# Nanobody mutations at the surface of an acyl carrier protein

The target is an acyl carrier protein from Bacillota: MTTFERVKNIIVDSLSCDADQVTLEANLKEDLDADSLEAVELIMAIEDEFGIEIPDEVSTTISTVQQIVDYIDQNA

The starting binder is a nanobody (VHH): QVQLQESGGGLVQAGGSLRLSCAASGSSVEYATVTWYRQAPGKQREWVATMDTKGNTEYASSVEGRFTLSRDNAKNTVYLQMNSLKPEDTAVYYCNLKILMFEYWGQGTQVTVSS

Predicted structure:
Amino acid sequence: MTTFERVKNIIVDSLSCDADQVTLEANLKEDLDADSLEAVELIMAIEDEFGIEIPDEVSTTISTVQQIVDYIDQNA
Amino acid sequence: QVQLQESGGGLVQAGGSLRLSCAASGSSVEYATVTWYRQAPGKQREWVATMDTKGNTEYASSVEGRFTLSRDNAKNTVYLQMNSLKPEDTAVYYCNLKILMFEYWGQGTQVTVSS
Repeated sequence: MTTFERVKNIIVDSLSCDADQVTLEANLKEDLDADSLEAVELIMAIEDEFGIEIPDEVSTTISTVQQIVDYIDQNA
Repeated sequence: QVQLQESGGGLVQAGGSLRLSCAASGSSVEYATVTWYRQAPGKQREWVATMDTKGNTEYASSVEGRFTLSRDNAKNTVYLQMNSLKPEDTAVYYCNLKILMFEYWGQGTQVTVSS
């Protein structure tokens, strides 16, 4: 599976959203209706899946699925 | 929805102490970067102290050694212990929480330090 496909699966599970909503351009808050606790759980699940740590400075700038995928591709 | 309620402000003599509280509801202080700011009348808002999600703290040079930031996850509350207060510490103090792309502000609590 691609990085995007793996991230998409985690997002669908964590946010209980429709897979069709999860595009690279999707905004976690505005498009996928994540609240702050759901977003925290999602980032932690991504860190566990890919064996990475996302620093606070980076995680506070993340708002879209594309940004998550890009970080993973550059750091995992 | 997330709400932050600051409390613990008041009037205190120079050299005294106050503990400010920032109680959160609808989210968790455990996963937040917590920042206190202050704003005196006629001045720009000034950074005071920050605690990151791992518990590491930083302080403005004007307060370092006198102020201590702490977090109580069970009460979902952040504290700013202010010791050796000076008249120049007089300001409205604001609690700020950042959780990933989410940012929240409290309403502020007044601290007045008299000579």

Residues are numbered sequentially along each chain, without an antibody numbering scheme. Every structure and outcome here comes from computational prediction, and no binding has been measured.

The site on the target is mostly helical. It includes the nonpolar residues Leu37, Ala39, Val40, Ile43 and Met44, alongside Lys29, Asp35 and Ser36, and extends to Asp56, Ser59, Thr60 and Ile62.

All three binder loops take part. In CDR1, Ser27 hydrogen-bonds to target Ser36 and Tyr31 rests on Val40. In CDR2, Thr53 hydrogen-bonds to target Asp56. CDR3 supplies a hydrophobic run: Ile99, Leu100, Met101 and Phe102.

Each variant is compared with the template, meaning the best design so far.

## Tyr31His and Thr33Gly

For Tyr31His with Thr33Gly, the predicted binding verdict is unfavorable. In the template, binder Tyr31 covers target Val40, and Thr33 just grazes target Asp56. The variant has no reliable pose, so its contacts are unknown. A smaller, more polar ring and a deleted side chain could each weaken CDR1. The starting design remains the template.

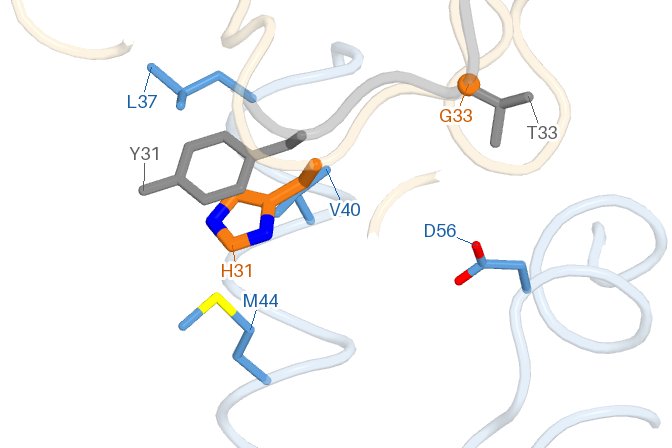
Tyr31His and Thr33Gly near target Leu37, Val40, Met44 and Asp56, with old side chains gray, new ones orange and target residues blue. Throughout, dashed lines are the polar contacts of just the one model drawn; the text follows the consensus of the predictions, so the two can differ.

## Thr33Ile and Tyr104Phe

With Thr33Ile and Tyr104Phe, the target is predicted to be held much more tightly. Two marginal contacts become substantial: Ile33 in CDR1 settles against target Asp56, and Phe104 in CDR3 against target Ser36. Both mutations remove a hydroxyl, which may permit closer packing, since even polar target residues offer carbon atoms to lean on. Their shares of the gain cannot be separated, and both enter the template.

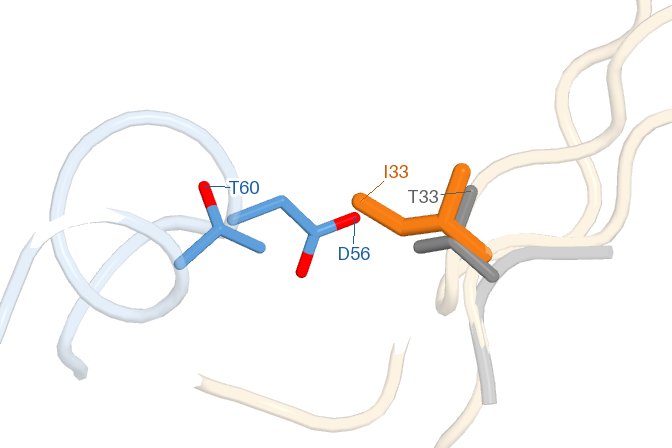
Thr33Ile beside target Asp56 and Thr60.

## Lys54Glu and Leu100Val

Together, Lys54Glu and Leu100Val strengthen predicted binding. Val100 touches the same target residues as leucine: Ala39, Val40, Ile43 and Ser59. The difference lies in its binder neighbors, as Met101 gains contact with Ala39 and Ile62, and Phe102 with Ala39. A shorter side chain may let CDR3 sit closer.

In CDR2, Lys54 hardly reaches target Glu53, whereas Glu54 brings a like charge near it, which does not explain an improvement. Both mutations are carried forward.

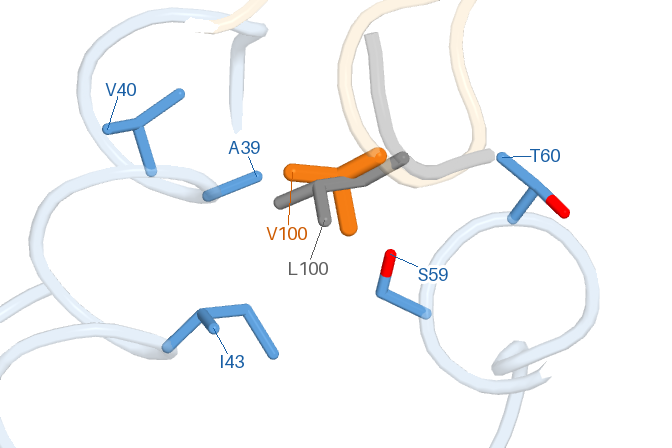
Leu100Val among target Ala39, Val40, Ile43, Ser59 and Thr60.

## Ile99Ser and Val100Arg

Looking at Ile99Ser and Val100Arg, the computed verdict is strongly unfavorable. Binder Ile99 normally lies against target Ser36, with Val100 on the largely nonpolar patch around Val40. No dependable pose emerges for the variant. Serine gives up hydrophobic surface, and arginine brings a long, charged chain to a place that probably cannot accommodate it. Neither is kept.

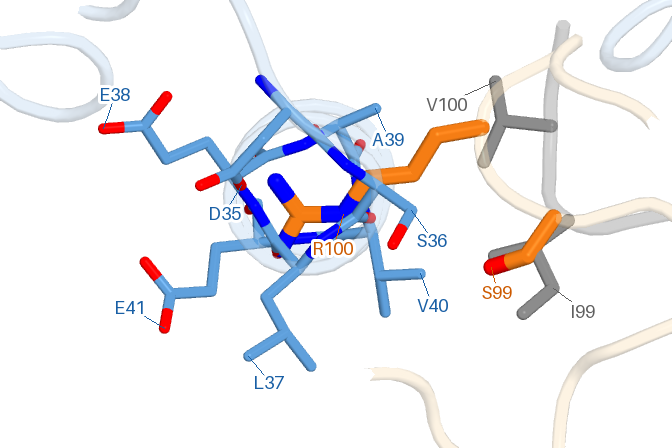
Ile99Ser and Val100Arg laid onto the template's pose, beside the target stretch from Asp35 to Glu41.

## Tyr31Trp and Phe104Asp

Should Tyr31Trp and Phe104Asp be adopted, the expected hold on the target is weaker. Binder Tyr31 now spans target Val40 and Met44, but tryptophan retains only Val40 despite its size. Asp104 has no stable contact, whereas phenylalanine lay against target Ser36, and a carboxylate is an unlikely match for this acidic protein. Binder Lys98 gains contact with target Thr60, apparently without compensating. The template stands.

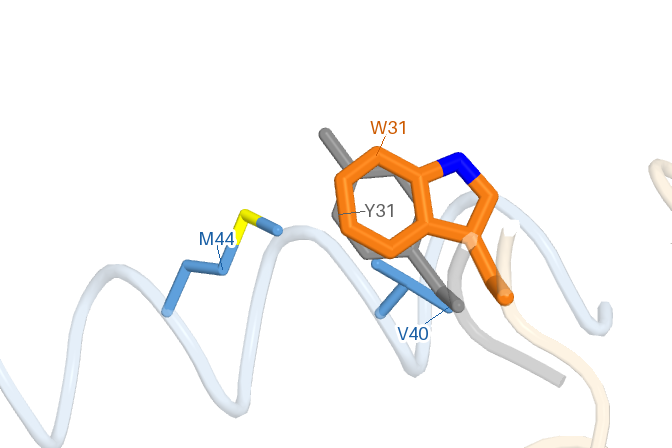
Tyr31Trp next to target Val40 and Met44.

## Val100Leu and Phe104Tyr

Val100Leu and Phe104Tyr, both returns to starting residues, sharply weaken modelled binding. Each keeps its target partners, with Leu100 on the Val40 patch and Tyr104 at Ser36. However, binder Met101 and Phe102 both lose target Ala39, reversing contacts that arrived with valine. This suggests that leucine holds its neighbors off the helix, though the restored hydroxyl at 104 may also contribute. Val100 and Phe104 stay.

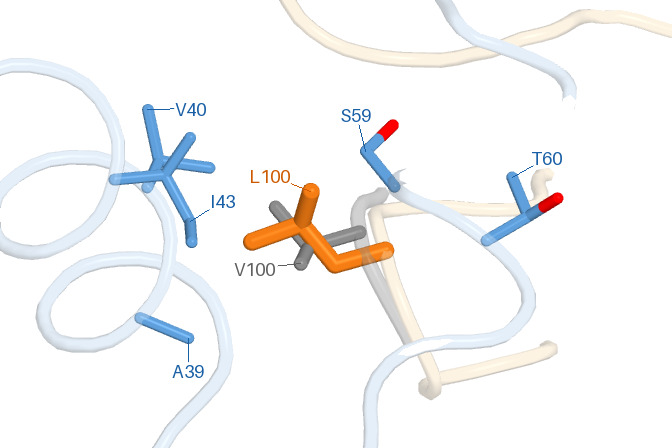
Val100Leu facing target Ala39, Val40, Ile43, Ser59 and Thr60.

## Val100Gly and Phe102Tyr

For Val100Gly with Phe102Tyr, the predicted verdict is heavily negative. The template's Phe102 fits among target Lys29, Asp35, Ser36 and Ala39, while the variant cannot be placed with confidence. Glycine would vacate the patch that valine covers and loosen the loop, and tyrosine would need room and a partner for its hydroxyl. Either could be responsible, and both are discarded.

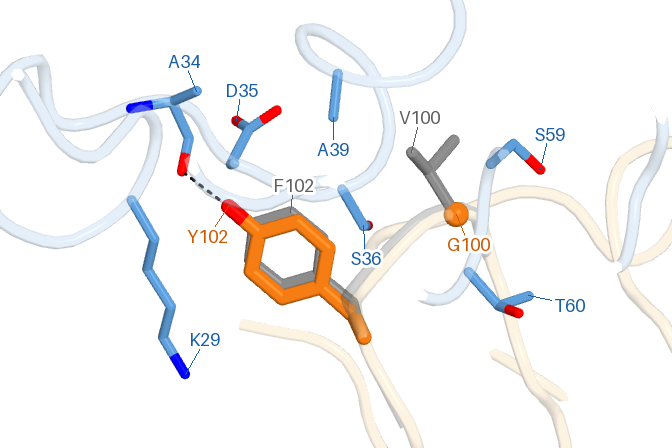
Val100Gly and Phe102Tyr with target Lys29, Asp35, Ser36, Ala39, Ser59 and Thr60.

## Gly26Thr

With Gly26Thr, the target should be held about equally tightly, according to the prediction. Gly26 in CDR1 only brushes target Ser36 and Leu37, and threonine makes no lasting contact. Binder Ser27 loses its hydrogen bond to Ser36 while Tyr31 gains contact with Leu37, so the two effects may cancel. The template keeps glycine.

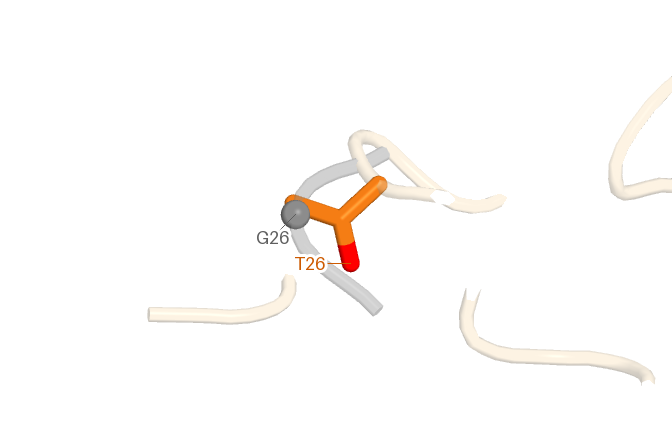
Gly26Thr, with no target residue close enough to be drawn.

## Ile33Val and Thr53Val

Ile33Val and Thr53Val in the binder reduce predicted affinity. Both positions still touch target Asp56, and the backbone hydrogen bond from position 53 survives. Valine resembles threonine in shape but lacks its hydroxyl, so the side-chain hydrogen bond to Asp56 disappears. That is a plausible cause, although the shorter side chain at 33 may matter too. Neither is adopted.

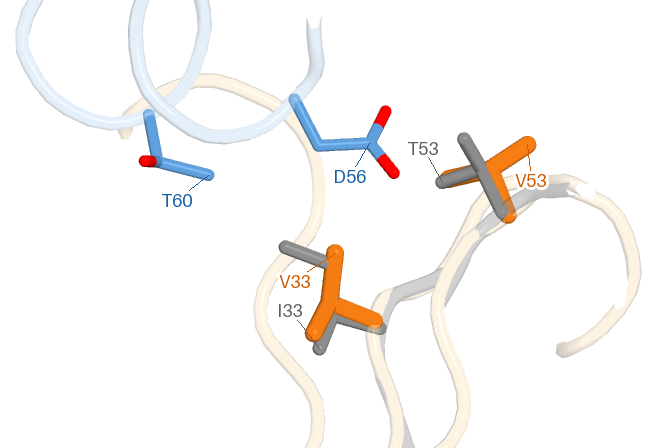
Ile33Val and Thr53Val near target Asp56 and Thr60.

## Val100Ile

Looking at Val100Ile, the computed verdict is neutral. Isoleucine meets target Ala39, Val40, Ile43 and Ser59 just as valine does, and the neighboring binder residues keep their contacts. Isoleucine has the same atoms as leucine but, like valine, branches at the beta carbon. We can infer that shape matters here as well as size. With no gain, valine stays.

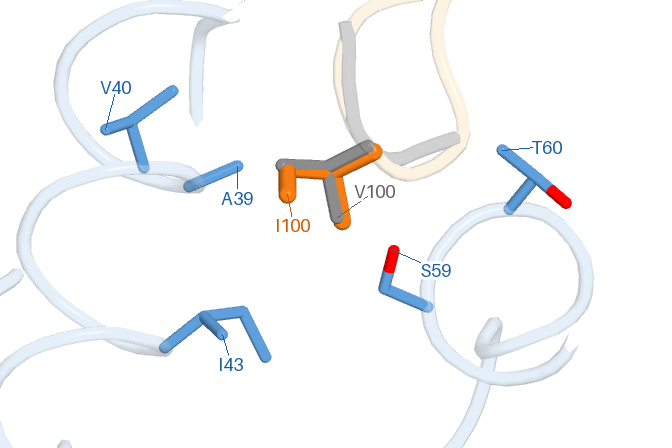
Val100Ile against target Ala39, Val40, Ile43, Ser59 and Thr60.

## Asp52Asn

Should Asp52Asn be adopted, the predicted grip is essentially unchanged. Asp52 in CDR2 sits near the like charge of target Asp56. Asparagine removes that pairing but makes only faint contact. The apparent repulsion may cost little, so an awkward-looking charge is not always worth changing. Asp52 remains.

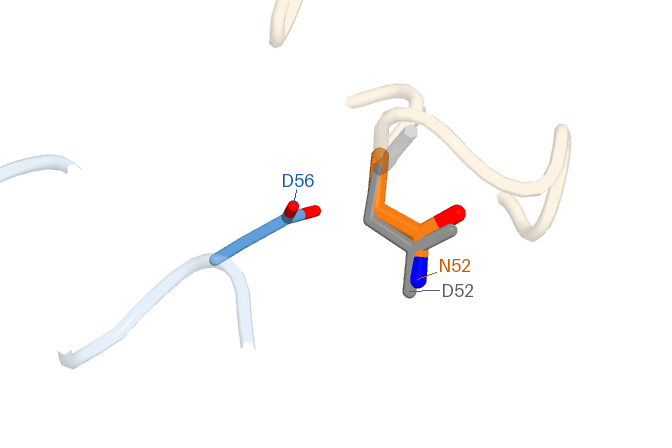
Asp52Asn opposite target Asp56.

## Ser28Arg

Ser28Arg in the binder strengthens modelled binding. Ser28 in CDR1 scarcely reaches target Leu37, whereas arginine lies against it, and binder Tyr31 gains contact with the same leucine. The likely benefit is nonpolar packing by arginine's long carbon chain. Its charge may also suit the acidic target, but no salt bridge appears. Arg28 joins the template.

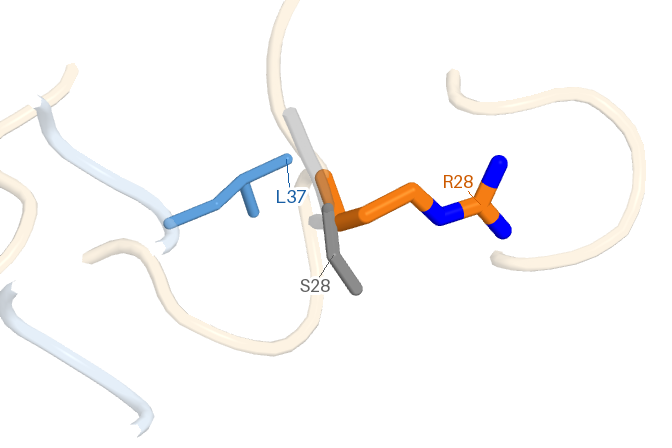
Ser28Arg alongside target Leu37.

## Gly26Leu and Asp52Ser

For Gly26Leu with Asp52Ser, the expected effect on binding is unfavorable. Leu26 only skims target Ser36 and loses glycine's light touch on Leu37, while Ser52 trades the like-charge pairing for slight contact with target Asp56. As with Thr26, binder Ser27 loses its hydrogen bond to Ser36, this time with no offsetting contact. A side chain at 26 may disturb the loop, though Ser52 cannot be ruled out. The template is unchanged.

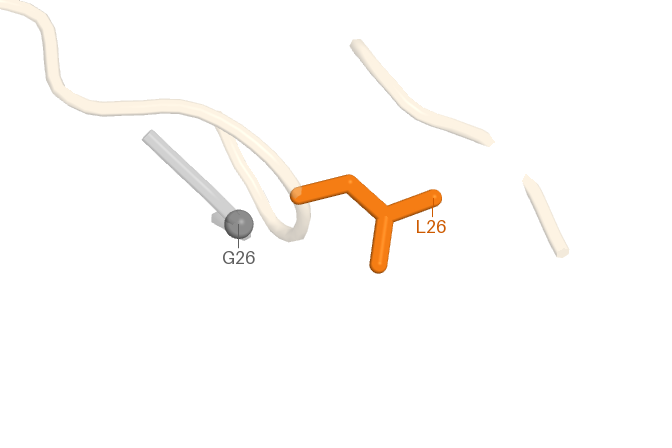
Gly26Leu, with no target residue within drawing range.

## Val100Ile and Phe102Leu

With Val100Ile and Phe102Leu, the prediction is a far weaker hold on the target. The variant yields no trustworthy pose. Because Val100Ile alone is neutral on the preceding template, suspicion falls on Phe102Leu or on the combination. Leucine probably cannot reproduce the broad, flat surface that the ring presents to target Lys29, Asp35, Ser36 and Ala39. Both mutations are dropped.

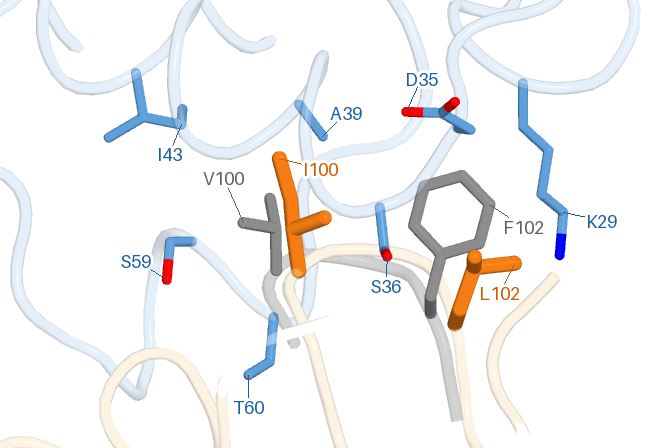
Val100Ile and Phe102Leu laid onto the template's pose, near target Lys29, Asp35, Ser36, Ala39, Ile43 and Ser59.

## Ile99His

Ile99His in the binder greatly weakens predicted binding. Histidine keeps isoleucine's contact with target Ser36 and adds Val40, but the surrounding interface suffers. Binder Tyr31 loses Leu37, Val100 loses Ser59, and Met101 loses Ala39. The rigid, polar ring seems to shift both CDR1 and CDR3, showing how one residue can gain contact at its neighbors' expense. Ile99 is retained.

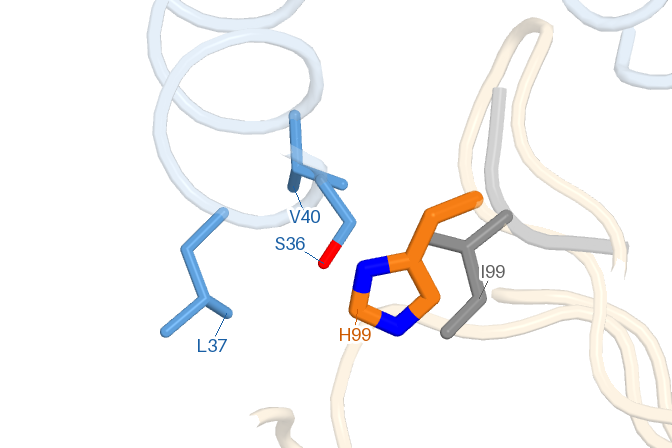
Ile99His by target Ser36, Leu37 and Val40.

## Lys98Arg and Val100Leu

Looking at Lys98Arg and Val100Leu, the modelled verdict is unfavorable. Lys98 in CDR3 has little contact with target Thr60, while arginine rests on it and hydrogen-bonds to its backbone. Leu100 keeps valine's partners, but binder Met101 and Phe102 again lose target Ala39. The recurrence points to leucine as the liability, leaving the value of Arg98 alone unknown. Neither is carried forward.

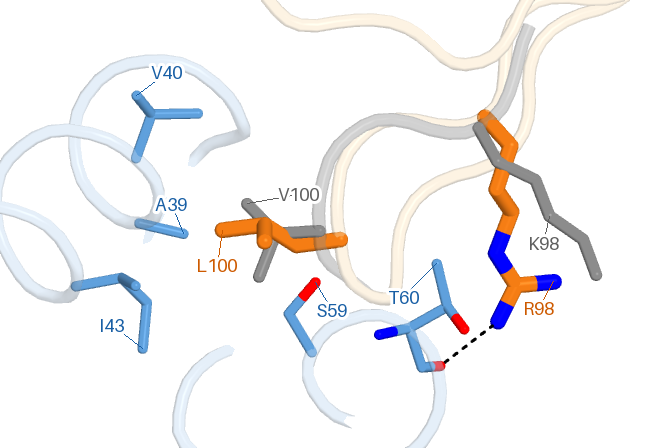
Lys98Arg and Val100Leu with target Ala39, Val40, Ile43, Ser59 and Thr60.

## Tyr31Asp and Ile99Leu

Should Tyr31Asp and Ile99Leu be adopted, the target is expected to be held much more weakly. Binder Tyr31 covers target Leu37, Val40 and Met44, whereas aspartate reaches only Val40 and puts a charge beside nonpolar surface. Leu99, like His99, adds Val40 to its Ser36 contact, and binder Ser27 loses its hydrogen bond to Ser36. Lost aromatic coverage and altered shape at 99 may both count. The template is kept.

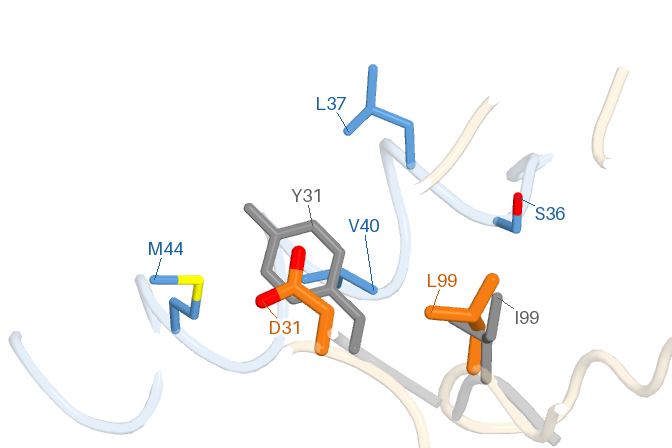
Tyr31Asp and Ile99Leu near target Ser36, Leu37, Val40 and Met44.

## The final design

The best design carries Ser28Arg, Thr33Ile, Lys54Glu, Leu100Val and Tyr104Phe. It is predicted to bind far better than the starting nanobody, and its interface is modelled with confidence.

Its sequence is: QVQLQESGGGLVQAGGSLRLSCAASGSRVEYAIVTWYRQAPGKQREWVATMDTEGNTEYASSVEGRFTLSRDNAKNTVYLQMNSLKPEDTAVYYCNLKIVMFEFWGQGTQVTVSS

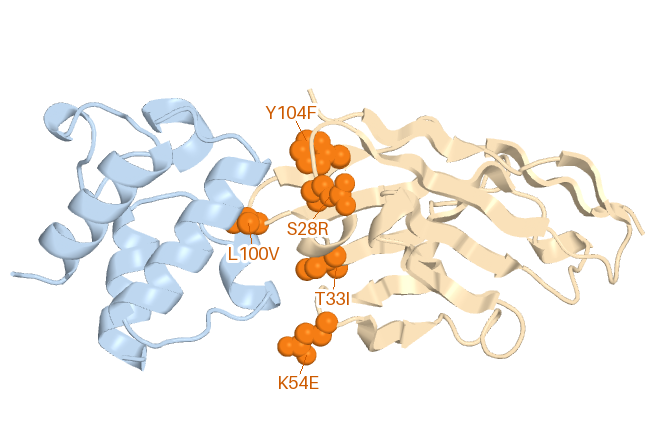
The whole final complex, with the target pale blue, the binder pale orange and side chains that differ from the start as orange spheres.

## What this target wants from a binder

The predictions favor a closely fitted, hydrophobic CDR3. Binder position 100 suits valine or isoleucine against target Ala39, Val40, Ile43 and Ser59, apparently leaving Met101 and Phe102 free to reach Ala39. Met101 also meets target Leu28 and Ile62. Phenylalanine is favored at 102 and 104, and isoleucine at 99, all bordering target Ser36.

In CDR1, the models favor Tyr31 across target Leu37, Val40 and Met44, with the long side chain of Arg28 on Leu37. Gly26 appears to preserve the hydrogen bond from Ser27 to target Ser36. At target Asp56, the preferred pairing is nonpolar contact from Ile33 and hydrogen bonding from Thr53, while removing the charge at binder position 52 brings no predicted gain.

The predictions argue against histidine at 99 and, from paired mutations only, against leucine, glycine or arginine at 100, charge at 31 or 104, and replacing Phe102. Above all, they favor side chains that fit without dislodging their neighbors.